Scientist: The target is a Streptomyces deazaflavin-dependent oxidoreductase of the nitroreductase family: MTGRGTPQGYGSRAEYNIPIINEYRANSAEKGPDERGAGLLLLTTTGARSGLPRTSPLGYSTDAGRLVVVGAKGGTPSHPDWYRNLLANPEVTVEQGSETFHARATEVTGTERNRLYAQHLGLFPDYRDYEQKTDRVFPVVVLERIDG

The starting binder is a 125-residue nanobody: QVQLVESGGGSVQAGGSLRLSCAASGYTSGRYLMGWFRQAPGKEREGVAALVTSSGTTYYADSVKGRFTVSLDNAKNTVYLQMNSLKPEDTALYYCAAPRLWSGRSGPDILKEYWGQGTQVTVSA

Predicted starting complex, target first:
Amino acid sequence: MTGRGTPQGYGSRAEYNIPIINEYRANSAEKGPDERGAGLLLLTTTGARSGLPRTSPLGYSTDAGRLVVVGAKGGTPSHPDWYRNLLANPEVTVEQGSETFHARATEVTGTERNRLYAQHLGLFPDYRDYEQKTDRVFPVVVLERIDG
Amino acid sequence: QVQLVESGGGSVQAGGSLRLSCAASGYTSGRYLMGWFRQAPGKEREGVAALVTSSGTTYYADSVKGRFTVSLDNAKNTVYLQMNSLKPEDTALYYCAAPRLWSGRSGPDILKEYWGQGTQVTVSA
């Protein structure tokens, strides 16, 4: 009885996210996108039930100046809470490097979703492993700055 | 590739102690958050304790503060979880994890999670 590595379809990194968020904010000046247009951002959504701010660290890719995030949640069977939250309230806050700004989140579907997802996979190949863990189709969301 | 191997699980009576070890190999440069999660049957996985390797900063779940201590032996690339004053509620499969915070570049490793196989802790009344 072994081989129980990372449990499939279980668990959340919610408690683990607090240390990641703290370390991101302590070192934000070094976290702009790399030369391929990929990086790490913090996404703050309004909790769909609670109304309270919920912050998640997410890898992002870029496309035509837009930020692209994918709701893989490590291949768990449920969509991440941040995705459900932005469906209820698509105005979100983004921390990217040392900048904090408001953005509008838009889910992308169809051919455009597949194009953006393929670009994201090219930068984050682990998402292919996440696909193997679930039948869930990962939502692809574009974040566009809406304040000045 | 980062590989993680947990050990030290077992059965103990309430009030007892255990020390879990997580030996890590295949490190590259960068900051890591090394830590422990646990999952009991029928419950969601939860974070227990974590340590940032570069700064030594530690984090604990409220349910284990004062009872559990996470530490790092850099020479052995091993993270320890010392568990004292164990309670039946601590019964769970304990996992070591080392998600990479970043390496000075963005890319495939920026949020990659490395997980061990888990080690069982059973605390009897």

Where do they meet?

Colleague: Binder L33, F37, Y59 and P99 gather around target Y16 and P19 on a helix, with binder V52 and L101 further along at target E23. Binder R31, K112 and E113 form salt bridges with target E30, D126 and R13, respectively. Numbering is sequential along each chain and follows no antibody scheme. All structures and binding outcomes here are computed, not measured.

Scientist: I'm tempted to drop P99V, in CDR3, from the panel. Would I miss a better predicted binder?

Colleague: Yes, keep it; predicted binding improves. Proline rests on target Y16, whereas valine meets target Y10 in a shifted pose. Binder R31 gains a salt bridge to target E23, binder Y59 a hydrogen bond to target N22, and binder W102 contact with target L40. Removing proline's backbone constraint may let the loop settle better. This becomes the working design.

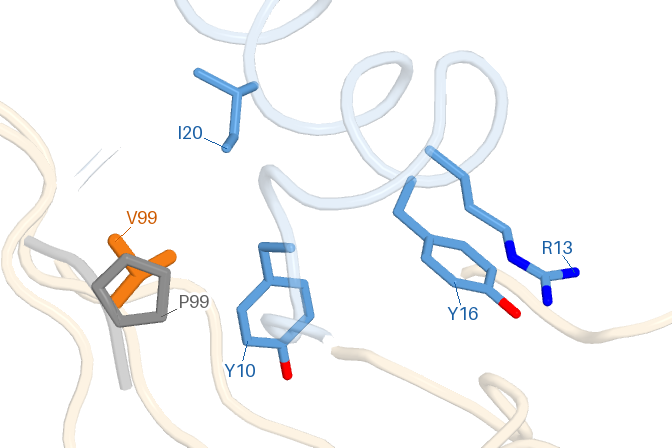
P99V is shown with the old side chain gray, the new one orange, and target Y10, R13, Y16 and I20 blue. Each close-up shows one of several predicted models, with close polar atoms joined by dashes; the text counts only contacts that most of the models share.

Scientist: Determine whether predicted binding rises after L33F, in CDR1.

Colleague: No, it falls in the model. Leucine touches target Y10 and P19, but phenylalanine keeps only P19 as the binder moves. The rigid ring probably fits less well, so leucine stays.

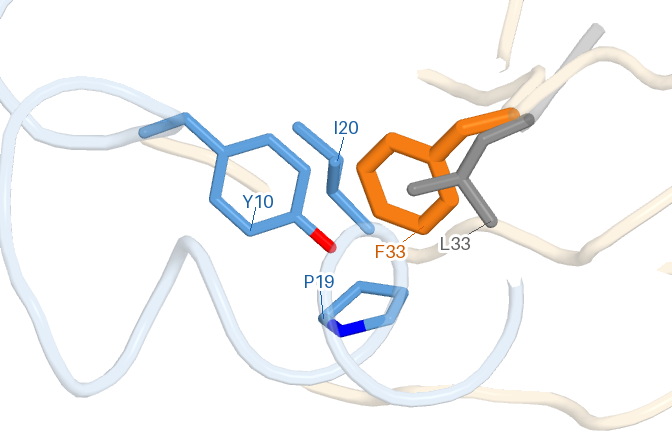
L33F is shown with target Y10, P19 and I20.

Scientist: Is the CDR3 candidate A97L/L111A predicted to bind more poorly than the working design?

Colleague: Yes, it is a poorer predicted binder. Binder position 97 trades packing and a backbone hydrogen bond with target Y10 for packing on Y16. Alanine at 111 gives up leucine's contacts with target I20, L40 and P57. New polar contacts in the altered pose apparently don't compensate, though neither mutation can be blamed alone.

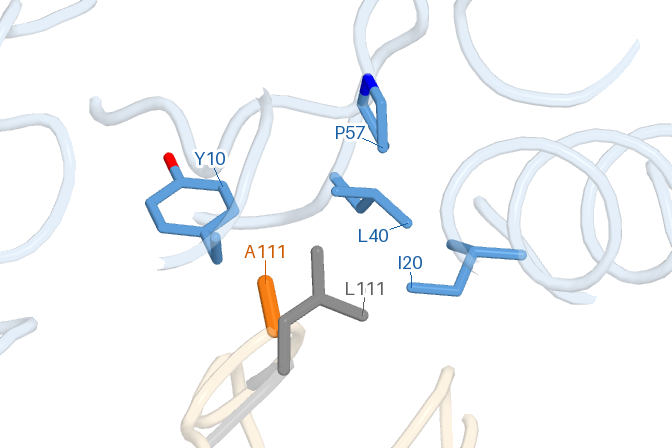
L111A is shown with target Y10, I20, L40 and P57.

Scientist: Does V52Y, in CDR2, tend to improve or spoil modelled binding?

Colleague: It tends to spoil it in the model. Both side chains lie against target E23. Binder L111 gains target L58, but binder R31 loses its salt bridge to target E23, and binder W102 leaves target K31. The larger ring may crowd its neighbours.

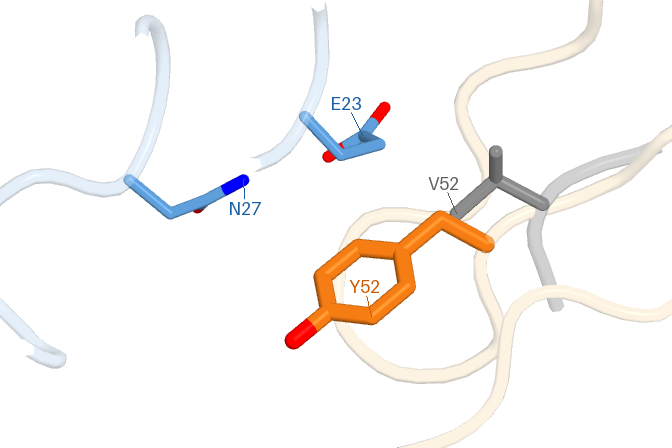
V52Y is shown with target E23 and N27.

Scientist: Suppose I drop G35Y, in CDR1. Would I miss a predicted gain?

Colleague: Yes, keep it; it is predicted to bind better. Glycine offers a backbone hydrogen bond to target Y10. In the new pose, tyrosine lies against target Y16 and hydrogen-bonds to its backbone. That seems to outweigh losing binder E44's salt bridge to target R13 and binder W102's contact with target K31. G35Y joins the working design.

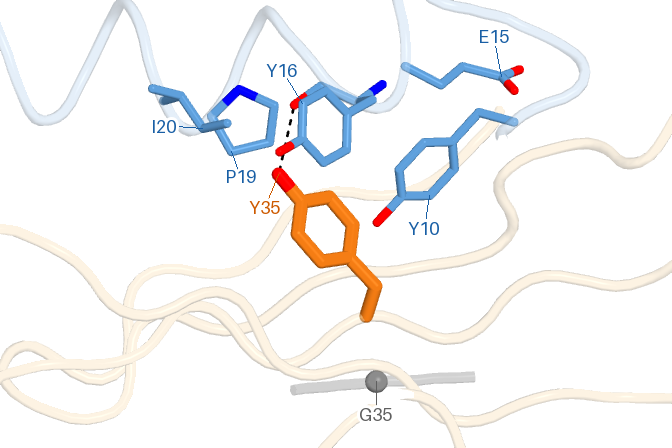
G35Y is shown with target Y10, E15, Y16, P19 and I20.

Scientist: Does computed binding rise after L33W?

Colleague: No, computed binding falls sharply. Tryptophan keeps leucine's current contacts with target P19 and I20, adding E23 and a hydrogen bond to the P19 backbone. But the pose moves, binder L101 and W102 both lose target E23, and W102 also loses target Y24. The bulk seems to win local contacts at CDR3's expense.

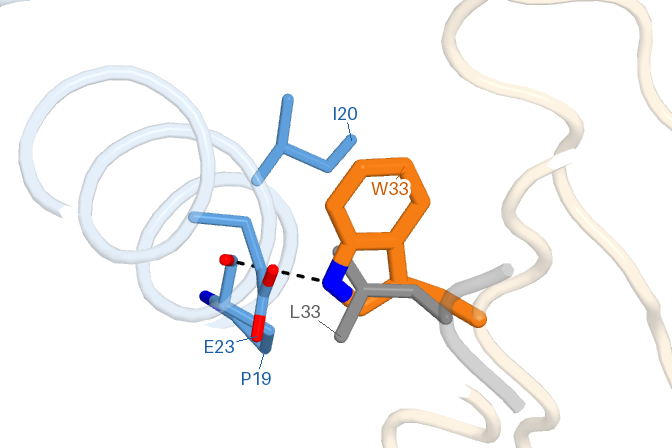
L33W is shown with target P19, I20 and E23.

Scientist: Is V99K a poorer predicted binder than the working design?

Colleague: Yes, it is predicted to be poorer. Lysine retains valine's contact with target Y16, hydrogen-bonds to it and reaches target I20, while binder W102 loses target E30. Placing a charge against this largely nonpolar patch may cost more than the hydrogen bond returns.

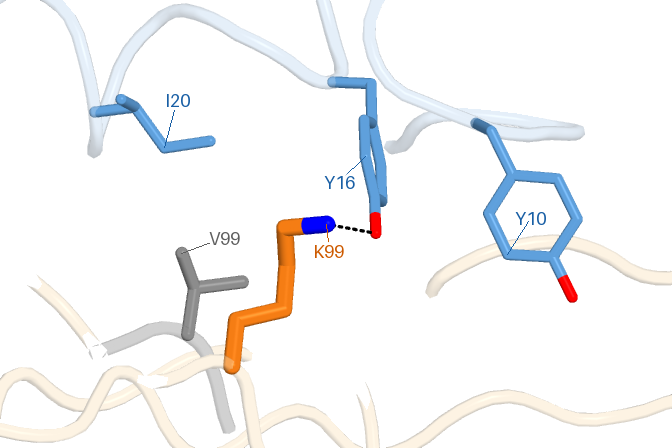
V99K is shown with target Y10, Y16 and I20.

Scientist: Tell me whether V99N tends to help or harm predicted binding.

Colleague: It is predicted to harm it. Valine's packing on target Y16 gives way to a glancing touch on target I20. The binder shifts, its P108 gaining target F124 and its W102 losing target E30. A polar amide is probably a poor substitute for valine's hydrocarbon surface.

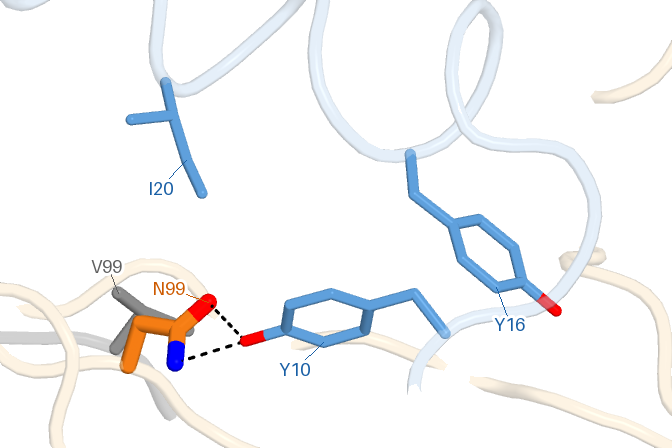
V99N is shown with target Y10, Y16 and I20.

Scientist: I'm tempted to drop S106G/L111V, in CDR3. Would I miss a better predicted binder?

Colleague: No, drop it; predicted binding declines. Serine hydrogen-bonds to target E30 and touches G39, whereas glycine's backbone bonds to target R36 in a changed pose. Valine loses leucine's hold on target I20 and L40. A looser loop, a shorter side chain or both could be responsible.

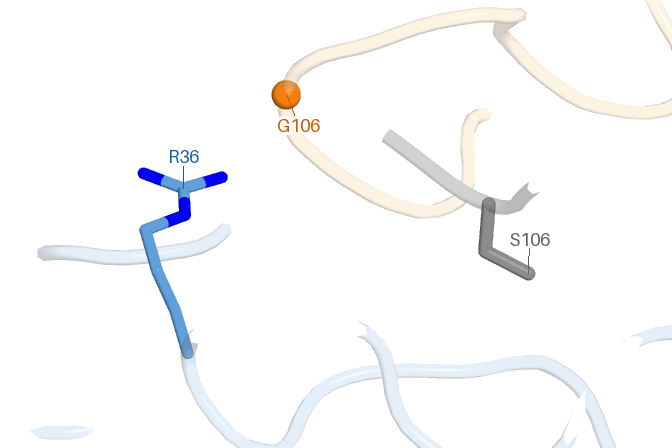
S106G is shown with target R36, the old binder laid onto the new pose.

Scientist: Determine whether modelled binding rises after K112G, in CDR3.

Colleague: No, modelled binding drops steeply. Lysine's salt bridge to target D126 disappears, and glycine finds no lasting partner. As the pose changes, binder L111 loses target L40 and binder W102 loses target E30. The charge pair may hold this stretch of loop in place.

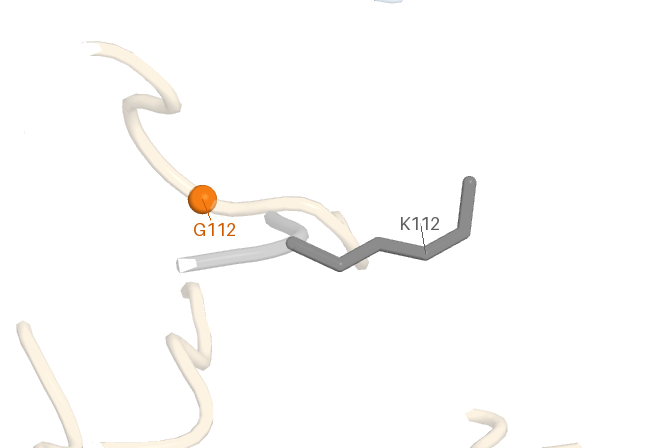
K112G is shown with the old binder laid onto the new pose and no target residue near enough to draw.

Scientist: Is S55G, in CDR2, expected to bind more poorly than the working design?

Colleague: No, it is predicted to be about equivalent. Serine only grazes target E23 and glycine makes no consistent contact, so there seems little to lose. The working design keeps serine.

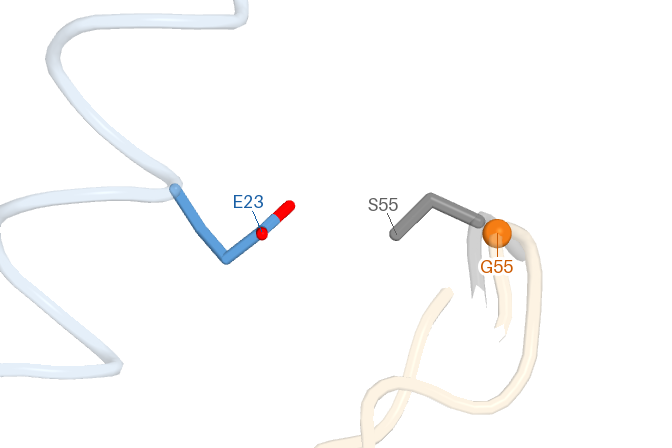
S55G is shown with target E23.

Scientist: Does A50R/E113V, spanning CDR2 and CDR3, improve or spoil predicted binding?

Colleague: It spoils predicted binding badly. Arginine presses on target P19, which alanine only brushes. Valine touches target P7 and Y16 but lacks glutamate's hydrogen bond to Y16. In the shifted pose, binder Y35 also loses its bond to that residue, binder Y59 leaves target P19, and binder W102 leaves target E23. Either mutation could drive this disruption along the helix.

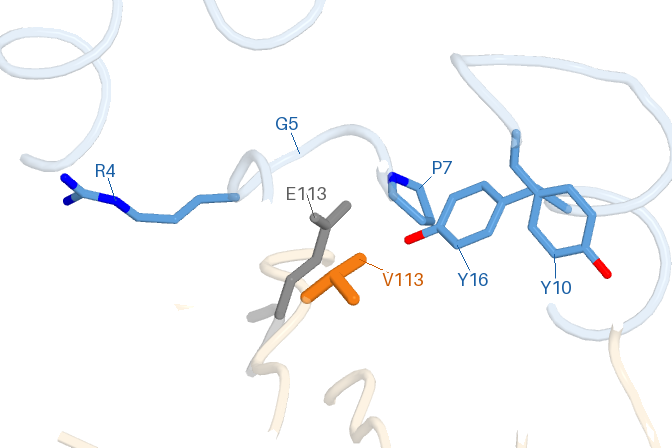
E113V is shown with target R4, G5, P7, Y10 and Y16.

Scientist: If I drop Y59D/L111D, in CDR2 and CDR3, do I miss a predicted gain?

Colleague: No, drop it; predicted binding is far worse. Tyrosine normally contacts target P19 and hydrogen-bonds to N22, while leucine covers target I20 and L40. With both aspartates, the binder cannot be placed reliably, so its new contacts are unknown. Charging two packing surfaces is plausibly costly, but their shares cannot be separated.

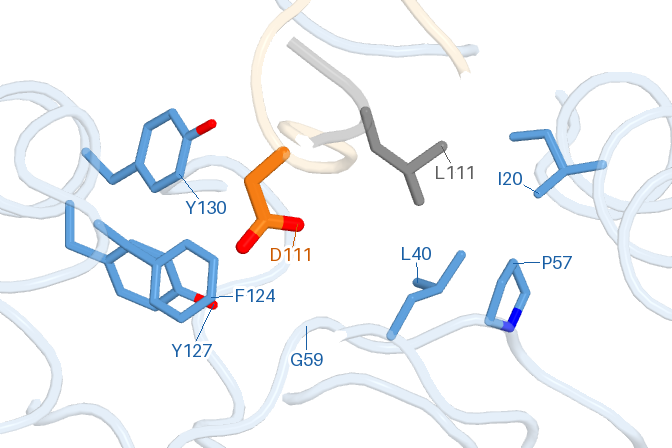
L111D is shown laid onto the earlier design's pose, with target I20, L40, P57, G59, F124, Y127 and Y130.

Scientist: Does predicted binding rise after L33I/I110A, in CDR1 and CDR3?

Colleague: Yes, it rises in the model. Isoleucine at binder position 33 keeps leucine's contacts with target P19 and I20. Alanine at 110 retains target L40 but releases G39 and F124. Binder S106 now touches target L40 and hydrogen-bonds to its backbone, and binder Y59 gains target I18, although binder W102 loses target E30. The smaller alanine may let CDR3 settle, but neither mutation is isolated. Both enter the working design.

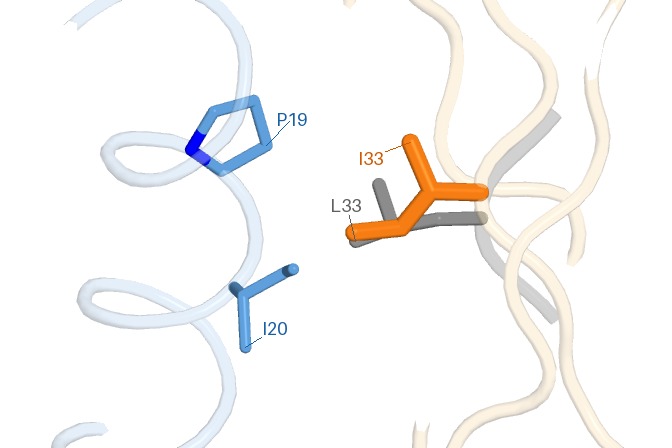
L33I is shown with target P19 and I20.

Scientist: Is R31I, in CDR1, a poorer predicted binder than this working design?

Colleague: Yes, it is expected to be poorer. Arginine's salt bridge to target E23 goes, and isoleucine merely skims target E23 and N27. The pose shifts, and binder R105 and S106 lose hydrogen bonds to the backbones of target P33 and L40. A positive charge appears to suit this acidic spot better.

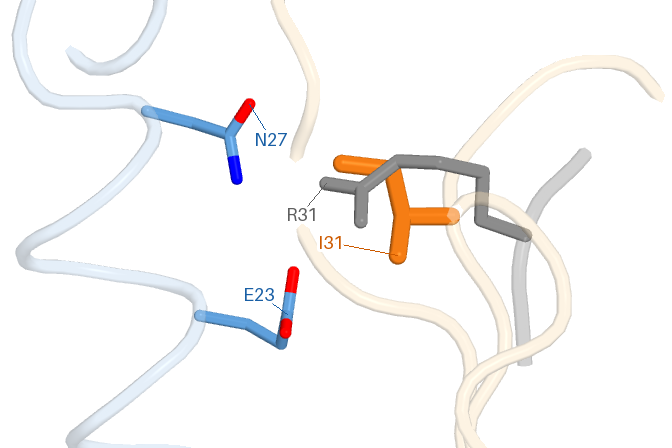
R31I is shown with target E23 and N27.

Scientist: Tell me whether V99F tends to improve or spoil computed binding.

Colleague: It tends to spoil computed binding. Phenylalanine adds target I20 to valine's contact with Y16, but the binder moves. Its W102 loses target I20, and its S106 and E113 lose hydrogen bonds to target L40 and Y16. The ring may take space its neighbours need.

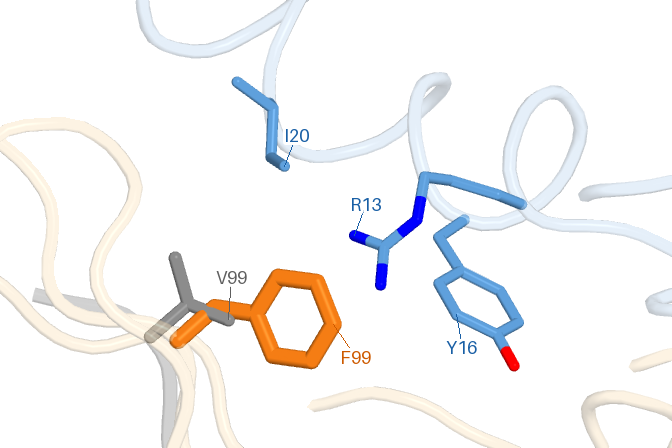
V99F is shown with target R13, Y16 and I20.

Scientist: I'm tempted to drop G104Y, in CDR3. Would that forfeit a predicted improvement?

Colleague: No, drop it; modelled binding declines. Tyrosine rests on target E30, which glycine scarcely reaches. However, binder W102 loses target I20, and binder R105 and S106 lose their bonds to the target backbone. Glycine may permit a loop shape that supports those contacts.

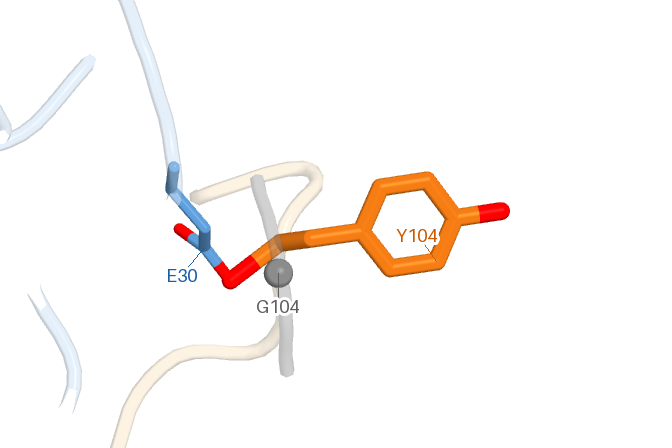
G104Y is shown with target E30.

Scientist: Determine whether predicted binding rises after I33T.

Colleague: No, it is predicted to fall. Isoleucine spans target P19 and I20, while threonine reaches only P19. Binder W102 and E113 lose packing on target E23 and Y16, respectively, and binder S106 loses its bond to target L40. Threonine is probably too small and polar here.

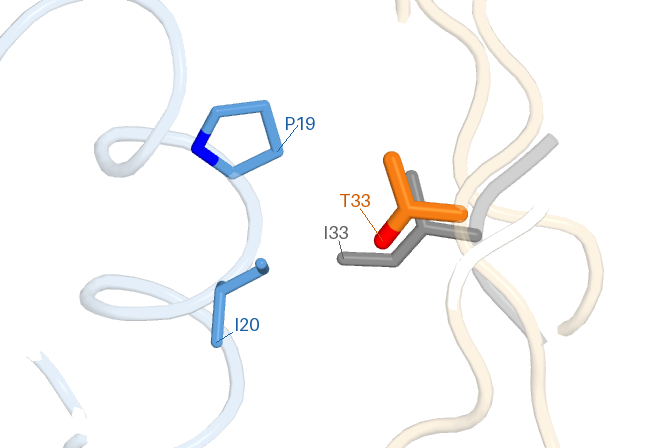
I33T is shown with target P19 and I20.

Scientist: Which candidate comes out best overall?

Colleague: L33I/G35Y/P99V/I110A, which has a confidently modelled interface and is predicted to bind far better than the start: QVQLVESGGGSVQAGGSLRLSCAASGYTSGRYIMYWFRQAPGKEREGVAALVTSSGTTYYADSVKGRFTVSLDNAKNTVYLQMNSLKPEDTALYYCAAVRLWSGRSGPDALKEYWGQGTQVTVSA

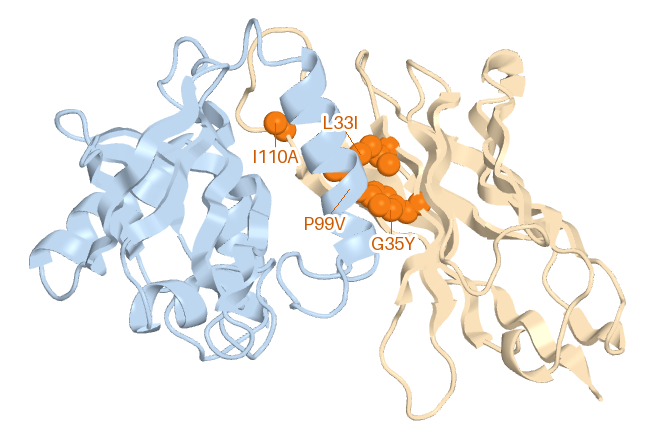
The final complex is shown with the target pale blue, the binder pale orange, and side chains that differ from the start as orange spheres.

Scientist: What does this target want from a binder?

Colleague: The predictions favor closely fitted packing along the target helix from Y16 to Y24. On the binder, that means tyrosine at 35, compact nonpolar valine at 99 and a medium aliphatic side chain at 33, supported by F37, V52 and Y59. Binder W102 and L111 bridge target I20 and L40. Leucine looks preferable at 111, and alanine suits 110 alongside I33, though both conclusions rest on paired mutations.

Around that core, the predictions favor salt bridges from binder R31 and K112 to target E23 and D126, binder E113's hydrogen bond to target Y16, and bonds from binder R105 and S106 to the target backbone. They disfavor removing those salt bridges, polar replacements at binder 33 or 99, and aromatic rings at binder 33, 52, 99 or 104. Extra bulk can add a local contact yet lower predicted binding, apparently by displacing contacts elsewhere.